# Side-chain replacements in a minibinder against an Algoriphagus DUF1573 protein

Target, a DUF1573 domain-containing protein from Algoriphagus (possibly one domain of it): MKKYYSYLFFALSVLLLSYAIYHRFFKDDIYDPLEGVELTTVSISKRNINLGEVGKREEARGEFFVKNTGSNDLIITNVEVSCTCSSAALLDNKISPNDSISIKVNYNKKLPSYFYSDVLVHGNFPGSPEILSFEGIYNGNDLESPD

Starting binder, 70 residues: DLIIIILERIIEILDEILRMQREFMEELGSRGGEGSEEIMERLREMRREFIRFREFLRRRLRQLEREAAA

Here is the predicted structure of the unmutated complex.
């Protein structure tokens, strides 16, 4: 019986040690550059969108703006959403210097809920991916608008 | 090799932790209550750090997989 606690404690210790090493030595300098693609830099004006309370599901939407602040083209290789409750859309994956692109996100579930989605933007820039968040409370008032 | 398997397992554990955390945040955010926003903010911060760590591991895994395929 108590053997499982020893294994669990050891596993937890290994995880914590791995995180500590990552935090101390690697956290700020790790990226995976694209083959044949030079780096650029990005600026994101708002990393967290909190809609607060939303009465209509079609209004549970947000928009992130990513500006290419470098001198090379910005290549967005992937936009990852952490929850199937939300989706993200991107019109183009190549952005010229000084131009911006929007990433549109929306909450898709029918049931009233608090929702929280991470949106990871991968590309040819230091600190990739950028970690964005999209959250709010869909309260379902539009479901109570029957006749 | 063994390092690749270990990284895959750690990433899977992190993914499960992040899923459970999000489900807890959904419950806490829907119910509310006193002090829930302070807990939520701490959870948001922890979540960002876990995601950064997972992405570091994913990069290392991709690098090792490329080297093994070469």
């Amino acid at each position: 019986m108590k053997k499982y606690y020893s294994y669990l404690f050891f596993a937890l210790s290994v995880l914590l040690l791995s995180y500590a090493i990552y935090h101390r030595f690697f956290k700020d300098d790790i990226y995976d550059p694209l083959e044949g693609v030079e780096l650029t830099t990005v600026s994101i004006s708002k990393r967290n969108i909190n809609l607060g309370e939303v009465g209509k599901r079609e209004e549970a939407r947000g928009e992130f703006f990513v500006k290419n602040t470098g001198s090379n083209d910005l290549i967005i290789t992937n936009v990852e959403v952490s929850c199937t409750c939300s989706s993200a859309a991107l019109l183009d994956n190549k952005i010229s210097p000084n131009d911006s692109i929007s990433i549109k996100v929306n909450y898709n579930k029918k049931l009233p809920s608090y929702f929280y989605s991470d949106v990871l933007v991968h590309g040819n820039f230091p600190g990739s991916p950028e970690i964005l968040s999209f959250e709010g409370i869909y309260n379902g008032n539009d479901l109570e608008s029957p006749d | 090799d063994l390092i690749i398997i270990i990284l895959e397992r750690i990433i899977e554990i992190l993914d499960e932790i992040l899923r459970m955390q999000r489900e807890f945040m959904e419950e806490l955010g829907s119910r509310g209550g006193e002090g829930s926003e302070e807990i939520m903010e701490r959870l948001r911060e922890m979540r960002r750090e876990f995601i950064r760590f997972r992405e570091f591991l994913r990069r290392r895994l991709r690098q090792l997989e490329r080297e093994a395929a070469a």

The site combined a target helix bearing Tyr19, Tyr22 and Phe26, the loop after it, and a strand surface bearing Glu80, Tyr114, Tyr116, Asp118, Leu120, Ile131 and Glu135. The binder met it with two helices, mostly the second.

All structures and binding outcomes here were computed, and none was measured. Each mutant was made from and compared with the template, the best design up to that point. Replacements always refer to binder residues.

## Mutant 1

Ser30 to Ile, Arg44 to Phe, Glu55 to Val and Gln63 to Asn were together predicted to weaken binding sharply. Ile30 could not make serine's hydrogen bond to the target's Tyr114 backbone. Phe44 still lay against target Tyr116 but had no charge to pair with Glu135. Val55 lost touch with target Leu120, and binder Arg58 lost its salt bridge to target Glu80. The missing polar contacts probably contributed.

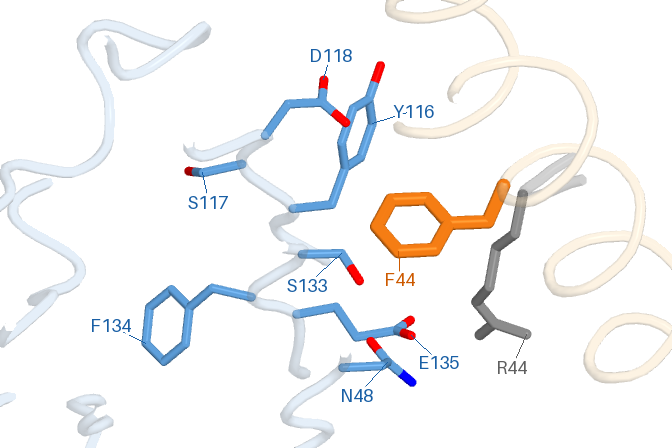
Arg44 to Phe near target Tyr116, Ser133 and Glu135, with the old side chain gray, the new one orange and target residues blue. Only one of the repeated predictions is pictured each time, with dashes for its possible hydrogen bonds; only those that persist from model to model count as bonds in the text.

## Mutant 2

The combination of Gly29 to Asp, Arg47 to Phe and Arg52 to Asp was predicted to weaken binding greatly. Arg47 had formed a salt bridge with target Asp118, and Arg52 had rested on target Ile131. Phenylalanine cannot pair with an acid, and aspartate suits a hydrophobic neighbor poorly, but the mutant's placement was too uncertain to confirm either explanation.

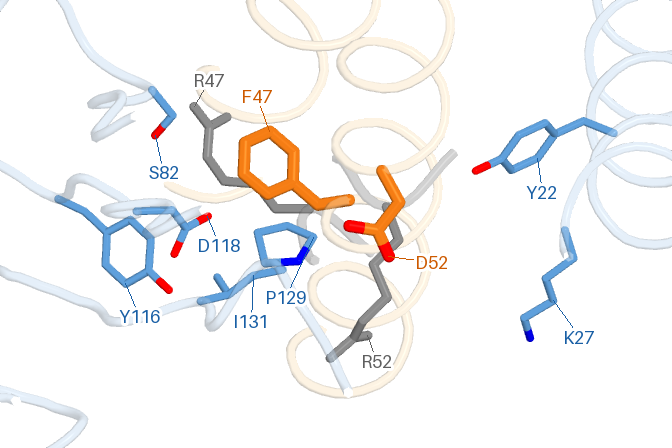
Arg47 to Phe and Arg52 to Asp, with target Tyr116, Asp118 and Ile131.

## Mutant 3

With Glu26 to Val, Glu49 to Met and Arg62 to His, predicted binding was essentially unchanged. The salt bridges from Glu49 to target Lys27 and from Arg62 to target Asp32 both disappeared, suggesting that they contributed little. Position 26 only grazed the target before and after.

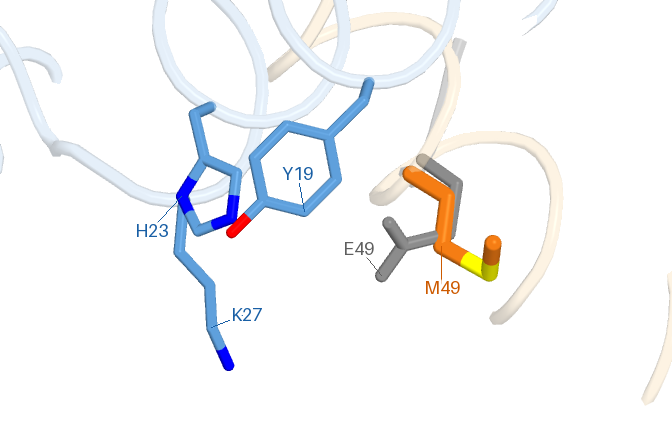
Glu49 to Met beside target Tyr19, His23 and Lys27.

## Mutant 4

Ser30 to Asn, Arg44 to Lys and Arg60 to Lys were predicted to strengthen binding, and this mutant became the template. Asn30, at the end of the first helix, kept the hydrogen bond to the target's Tyr114 backbone, added one to Ser113 and fitted against both residues. Lys44 preserved the contacts with target Tyr116 and Glu135, while Lys60 gained a salt bridge to target Asp29. Either the amide or the new charge pair could have supplied the gain.

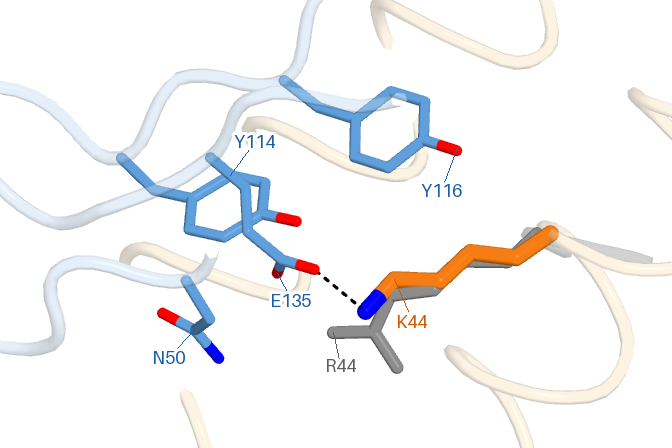
Arg44 to Lys beside target Tyr114, Tyr116 and Glu135.

## Mutant 5

Ile17 to Val, Arg22 to Asp and Glu26 to Arg left predicted binding about level. The shorter Val17 no longer reached target Leu15, Asp22 gave up arginine's contact with target Cys83, and Arg26 stayed marginal. These first-helix positions appeared tolerant, even of charge reversals.

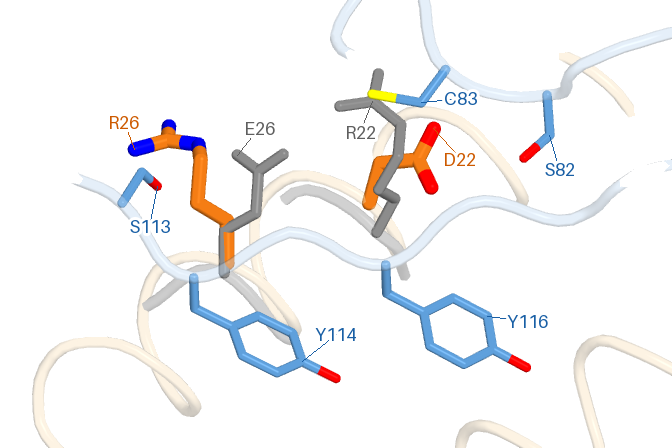
Arg22 to Asp and Glu26 to Arg near target Ser82, Cys83, Ser113 and Tyr114.

## Mutant 6

Weaker binding was predicted for Met40 to Thr, Ile51 to Val and Phe53 to Leu. Thr40 scarcely reached target Tyr114, and Val51 retained target Leu120 and Ile131 but lost Asp118. Leu53 made none of phenylalanine's contacts with the target helix, and the binder shifted. Shrinking these side chains together may have loosened the fit.

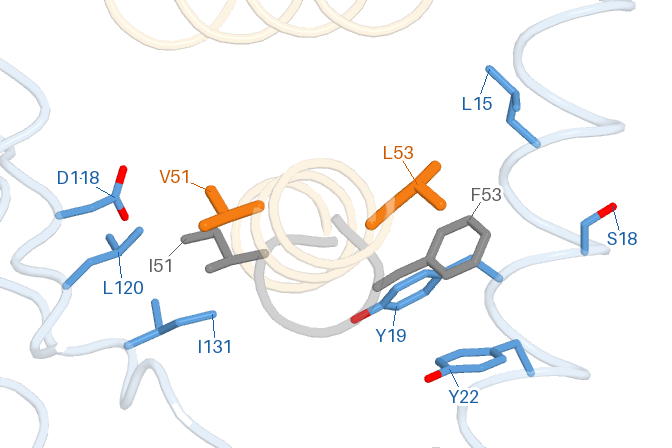
Ile51 to Val and Phe53 to Leu, with target Tyr19, Tyr22, Asp118, Leu120 and Ile131.

## Mutant 7

Met25 to Gln, Asn30 to His, Glu55 to Leu and Gln63 to Met were predicted to weaken binding severely. Gln25 stayed against target Tyr116, but His30 lost asparagine's hold on target Ser113 and Tyr114. Leu55 kept target Pro129 without Leu120, and binder Arg58 parted from target Glu80. As in mutant 1, lost hydrogen bonding at 30 coincided with a hydrophobic residue at 55, so their effects could not be separated.

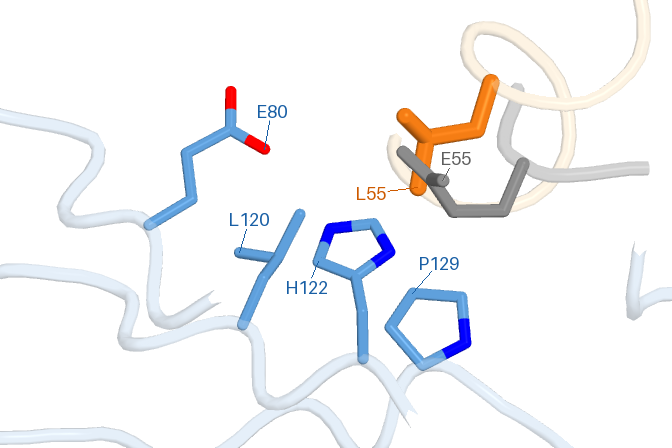
Glu55 to Leu among target Glu80, Leu120, His122 and Pro129.

## Mutant 8

A mutant carrying Ile13 to Ser, Leu14 to Tyr, Asn30 to Gln and Phe53 to Trp was predicted to weaken binding. The longer Gln30 kept the bond to the target's Tyr114 backbone but not to Ser113. Tyr14 lost contact with target Leu15. The binder moved, and Trp53 met target Ala20 and Arg24 instead of Ser18, Tyr19 and Tyr22, perhaps because its larger ring fitted the original spot poorly.

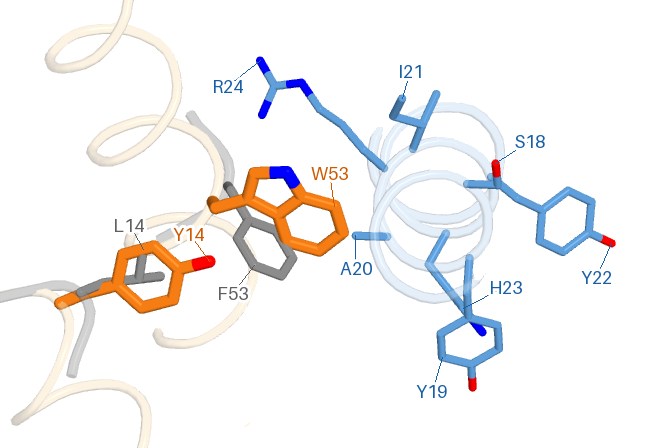
Phe53 to Trp and Leu14 to Tyr, with the target stretch from Ser18 to Arg24.

## Mutant 9

Met40 to Ile, Phe53 to Met and Arg62 to Met made little difference to predicted binding. Yet the binder shifted, Ile40 only brushed target Tyr114, and both Met53 and binder Phe56 lost their places on the target helix. The contacts did not explain this tolerance, which cautioned against blaming position 53 alone for mutants 6 and 8.

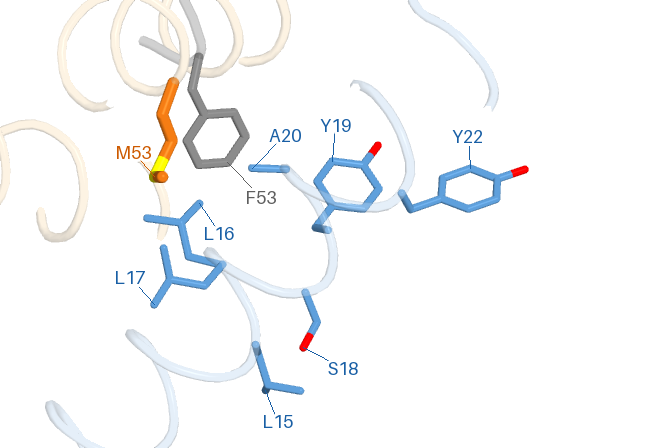
Phe53 to Met near target Ser18, Tyr19 and Tyr22.

## Mutant 10

Together, Leu14 to Met, Phe53 to Tyr, Arg58 to Trp and Arg59 to Glu were predicted to weaken binding. Tyr53 kept the ring's packing and added hydrogen bonds to target Ser18 and the Tyr19 backbone. However, Trp58 forfeited the salt bridge to target Glu80, Met14 left target Leu15, and Glu59 brought an acid near the target's acidic loop. The charge changes may have outweighed the new bonds.

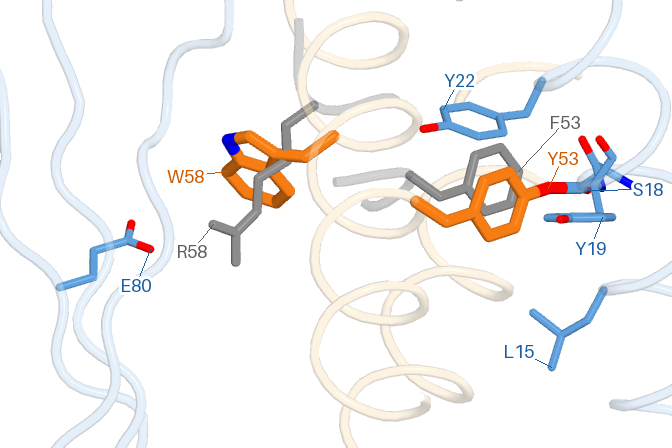
Phe53 to Tyr and Arg58 to Trp, with target Ser18, Tyr19, Tyr22 and Glu80.

## Mutant 11

Stronger binding was predicted for Arg22 to Asn, Glu26 to Val, Arg52 to Tyr and Glu55 to Asp, making this the new template. Asn22 stayed against target Cys83 and hydrogen-bonded to the Tyr116 backbone. Where Arg52 had only skimmed target Ile131, tyrosine covered Ile131 and Pro129 and bonded to the Pro129 backbone.

The shorter Asp55 kept target Pro129 and no longer sat close to the like charge of Glu80. Binder Arg47 traded packing on target Tyr116 for a hydrogen bond to Ser82. Val26 remained peripheral, so better packing, new hydrogen bonds and less repulsion were the likelier causes.

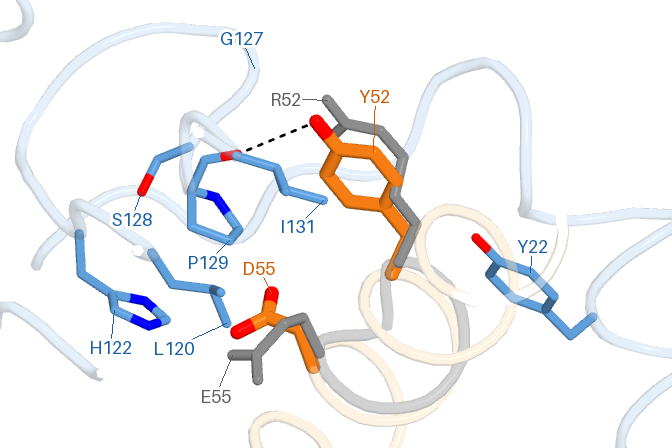
Glu55 to Asp and Arg52 to Tyr beside target Leu120, Pro129 and Ile131.

## Mutant 12

Ile10 to Phe, Asp55 to Pro and Arg59 to His were predicted to weaken binding substantially. Phe10 had no stable partner, Pro55 still touched target Pro129, and His59 kept the bond to the target's Ile30 backbone. The binder shifted, however, and Tyr52 lost its hydrogen bond. Proline lacks the backbone NH that a helix needs and may have distorted this central stretch.

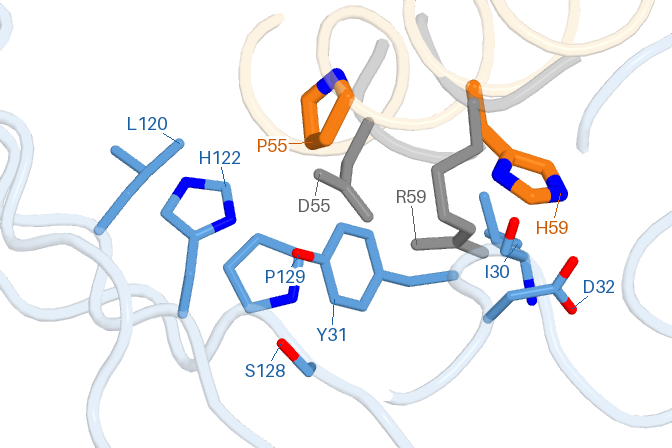
Arg59 to His and Asp55 to Pro, with target Ile30, Tyr31, Asp32 and Pro129.

## Mutant 13

Predicted binding held steady with Glu34 to Pro, Met40 to Ile, Arg48 to Val and Phe56 to Met. This proline lay in the binder's loop, without stable target contact. Met56 took over the packing on target Tyr22 and Phe26, suggesting that a flexible hydrophobic chain sufficed there. Ile40 and Val48 made only glancing contacts.

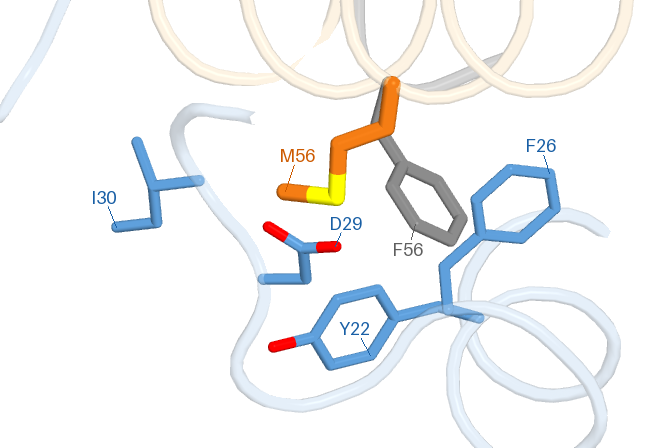
Phe56 to Met beside target Tyr22 and Phe26.

## Mutant 14

Ile5 to Arg, Arg62 to Gln and Arg66 to Lys were predicted neither to strengthen nor to weaken binding appreciably. None of the original residues had a lasting contact in the template. Lys66 gained a salt bridge to target Glu35, apparently worth little so near the binder's end.

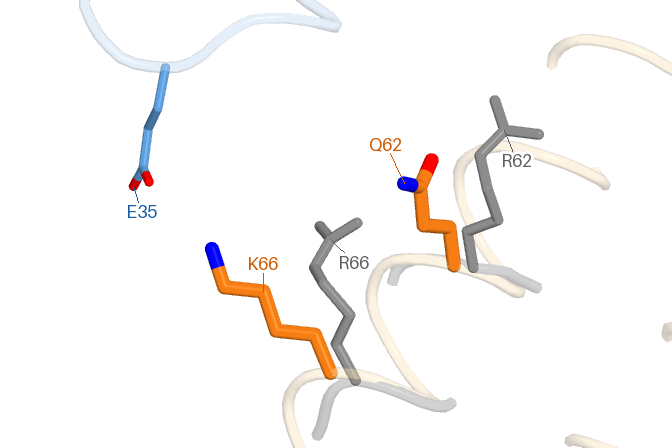
Arg66 to Lys and Arg62 to Gln, with target Glu35.

## Mutant 15

No real change in binding was predicted for Ile3 to Met, Arg9 to Asp and Arg42 to Gln. These helical positions stayed out of the interface before and after, which probably explained their tolerance.

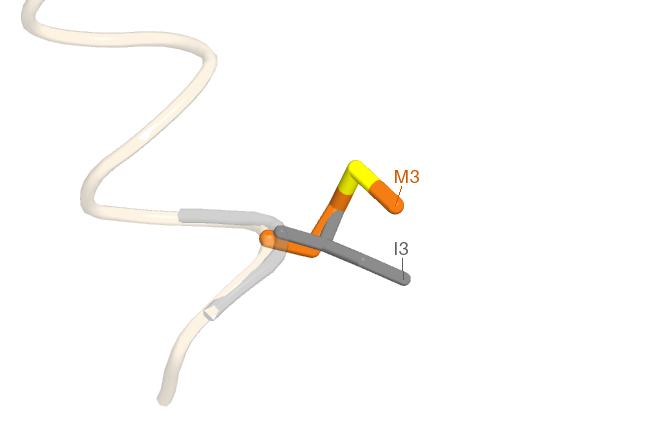
Ile3 to Met, with the old binder laid onto the new pose and no target residue near enough to draw.

## Mutant 16

Ser36 to Asn, Arg48 to Val and Arg62 to Gln left predicted binding much as it was. Asn36 had no partner, Val48 grazed target Ile131, and Gln62 settled against target Tyr31. The binder shifted and its Phe53 and Phe56 both lost target Tyr22, again suggesting that packing on this helix could vary.

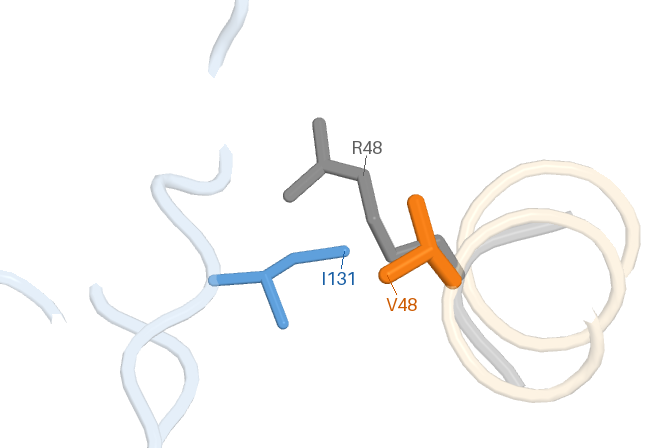
Arg48 to Val near target Ile131.

## Mutant 17

Val26 to Arg, Arg47 to Val and Tyr52 to Val were predicted to weaken binding heavily. Val47 lost the salt bridge to target Asp118 and the hydrogen bond to Ser82. Val52 could neither cover target Pro129 and Ile131 nor bond to the backbone, and binder Ile51 also came away from Ile131. Arg26 had been tolerated in mutant 5, which pointed to the two valines, singly or together.

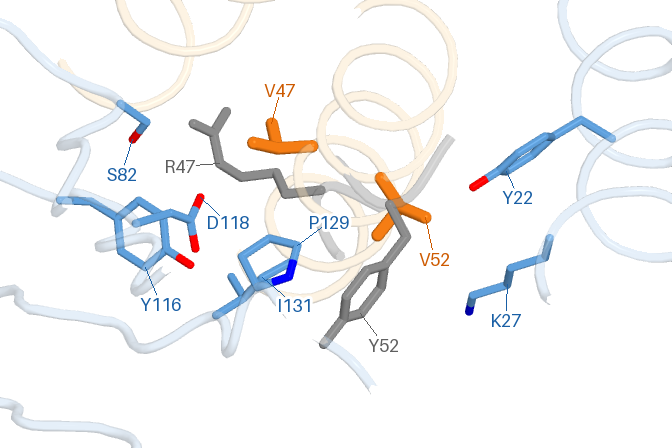
Tyr52 to Val and Arg47 to Val, with target Ser82, Asp118, Pro129 and Ile131.

## Mutant 18

The set of Ile10 to Leu, Ile13 to Leu, Lys44 to Glu and Glu49 to Lys was predicted to weaken binding markedly. Glu44 still rested on target Tyr116 but now faced Glu135 with a like charge. The other replacements lost only faint contacts, so turning a salt bridge into repulsion was the most plausible cause.

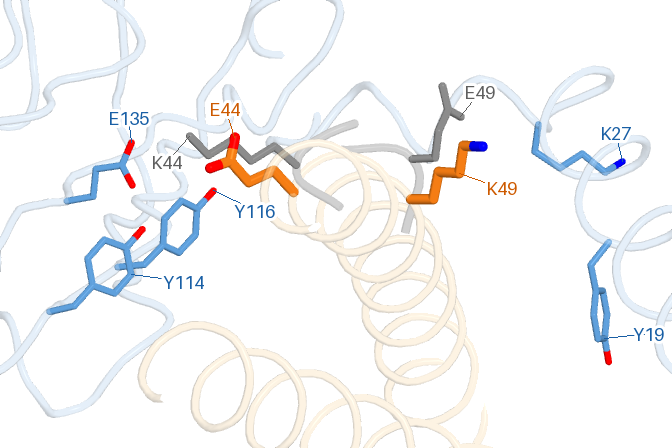
Lys44 to Glu and Glu49 to Lys, with target Tyr19, Lys27, Tyr116 and Glu135.

## The final design and the target's preferences

Mutant 11 was the best design overall, with a confidently modelled interface and stronger predicted binding than the start. It carried Ser30 to Asn, Arg44 to Lys and Arg60 to Lys from mutant 4, plus Arg22 to Asn, Glu26 to Val, Arg52 to Tyr and Glu55 to Asp.

Final sequence: DLIIIILERIIEILDEILRMQNEFMVELGNRGGEGSEEIMERLKEMRREFIYFRDFLRRKLRQLEREAAA

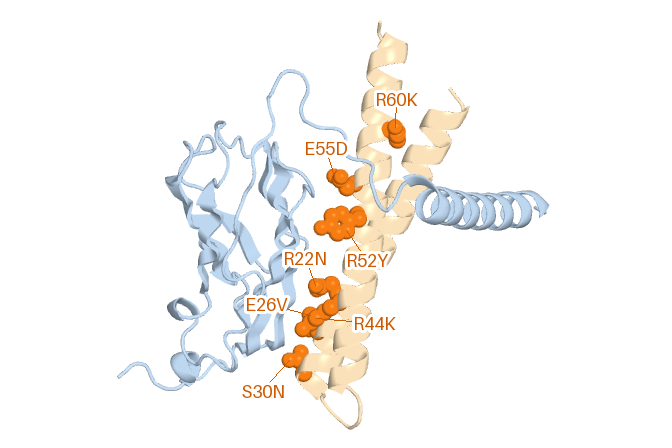
The whole final complex, with the target pale blue, the binder pale orange and side chains that differ from the start as orange spheres.

Because replacements always came in groups, each preference remained an inference. The predictions favored positive charges along the binder's second helix, facing the target's acids: Lys or Arg at 44 for Glu135, Arg47 for Asp118, and Arg54 (never varied) and Arg58 for Glu80. Beside these, they favored Ile51 on target Leu120 and Ile131, Tyr52 for both packing and hydrogen bonding at target Pro129, and the short, polar Asp55.

On the first helix, they favored Asn30 for bonding to target Ser113 and Tyr114, with Asn22 and Met25 against target Tyr116. Binder Phe53 and Phe56 covered the target helix, although methionine was tolerated at either position, and binder Arg59 held the following target loop. Outlying salt bridges from binder positions 49, 62 and 66 seemed to matter little.

The predictions argued against an acid or aromatic ring at 44, hydrophobic residues at 47, Asp or Val at 52, and Val, Leu or Pro at 55. They also disfavored giving up Arg58, or placing at 30 a side chain unable to match asparagine's hydrogen bonds.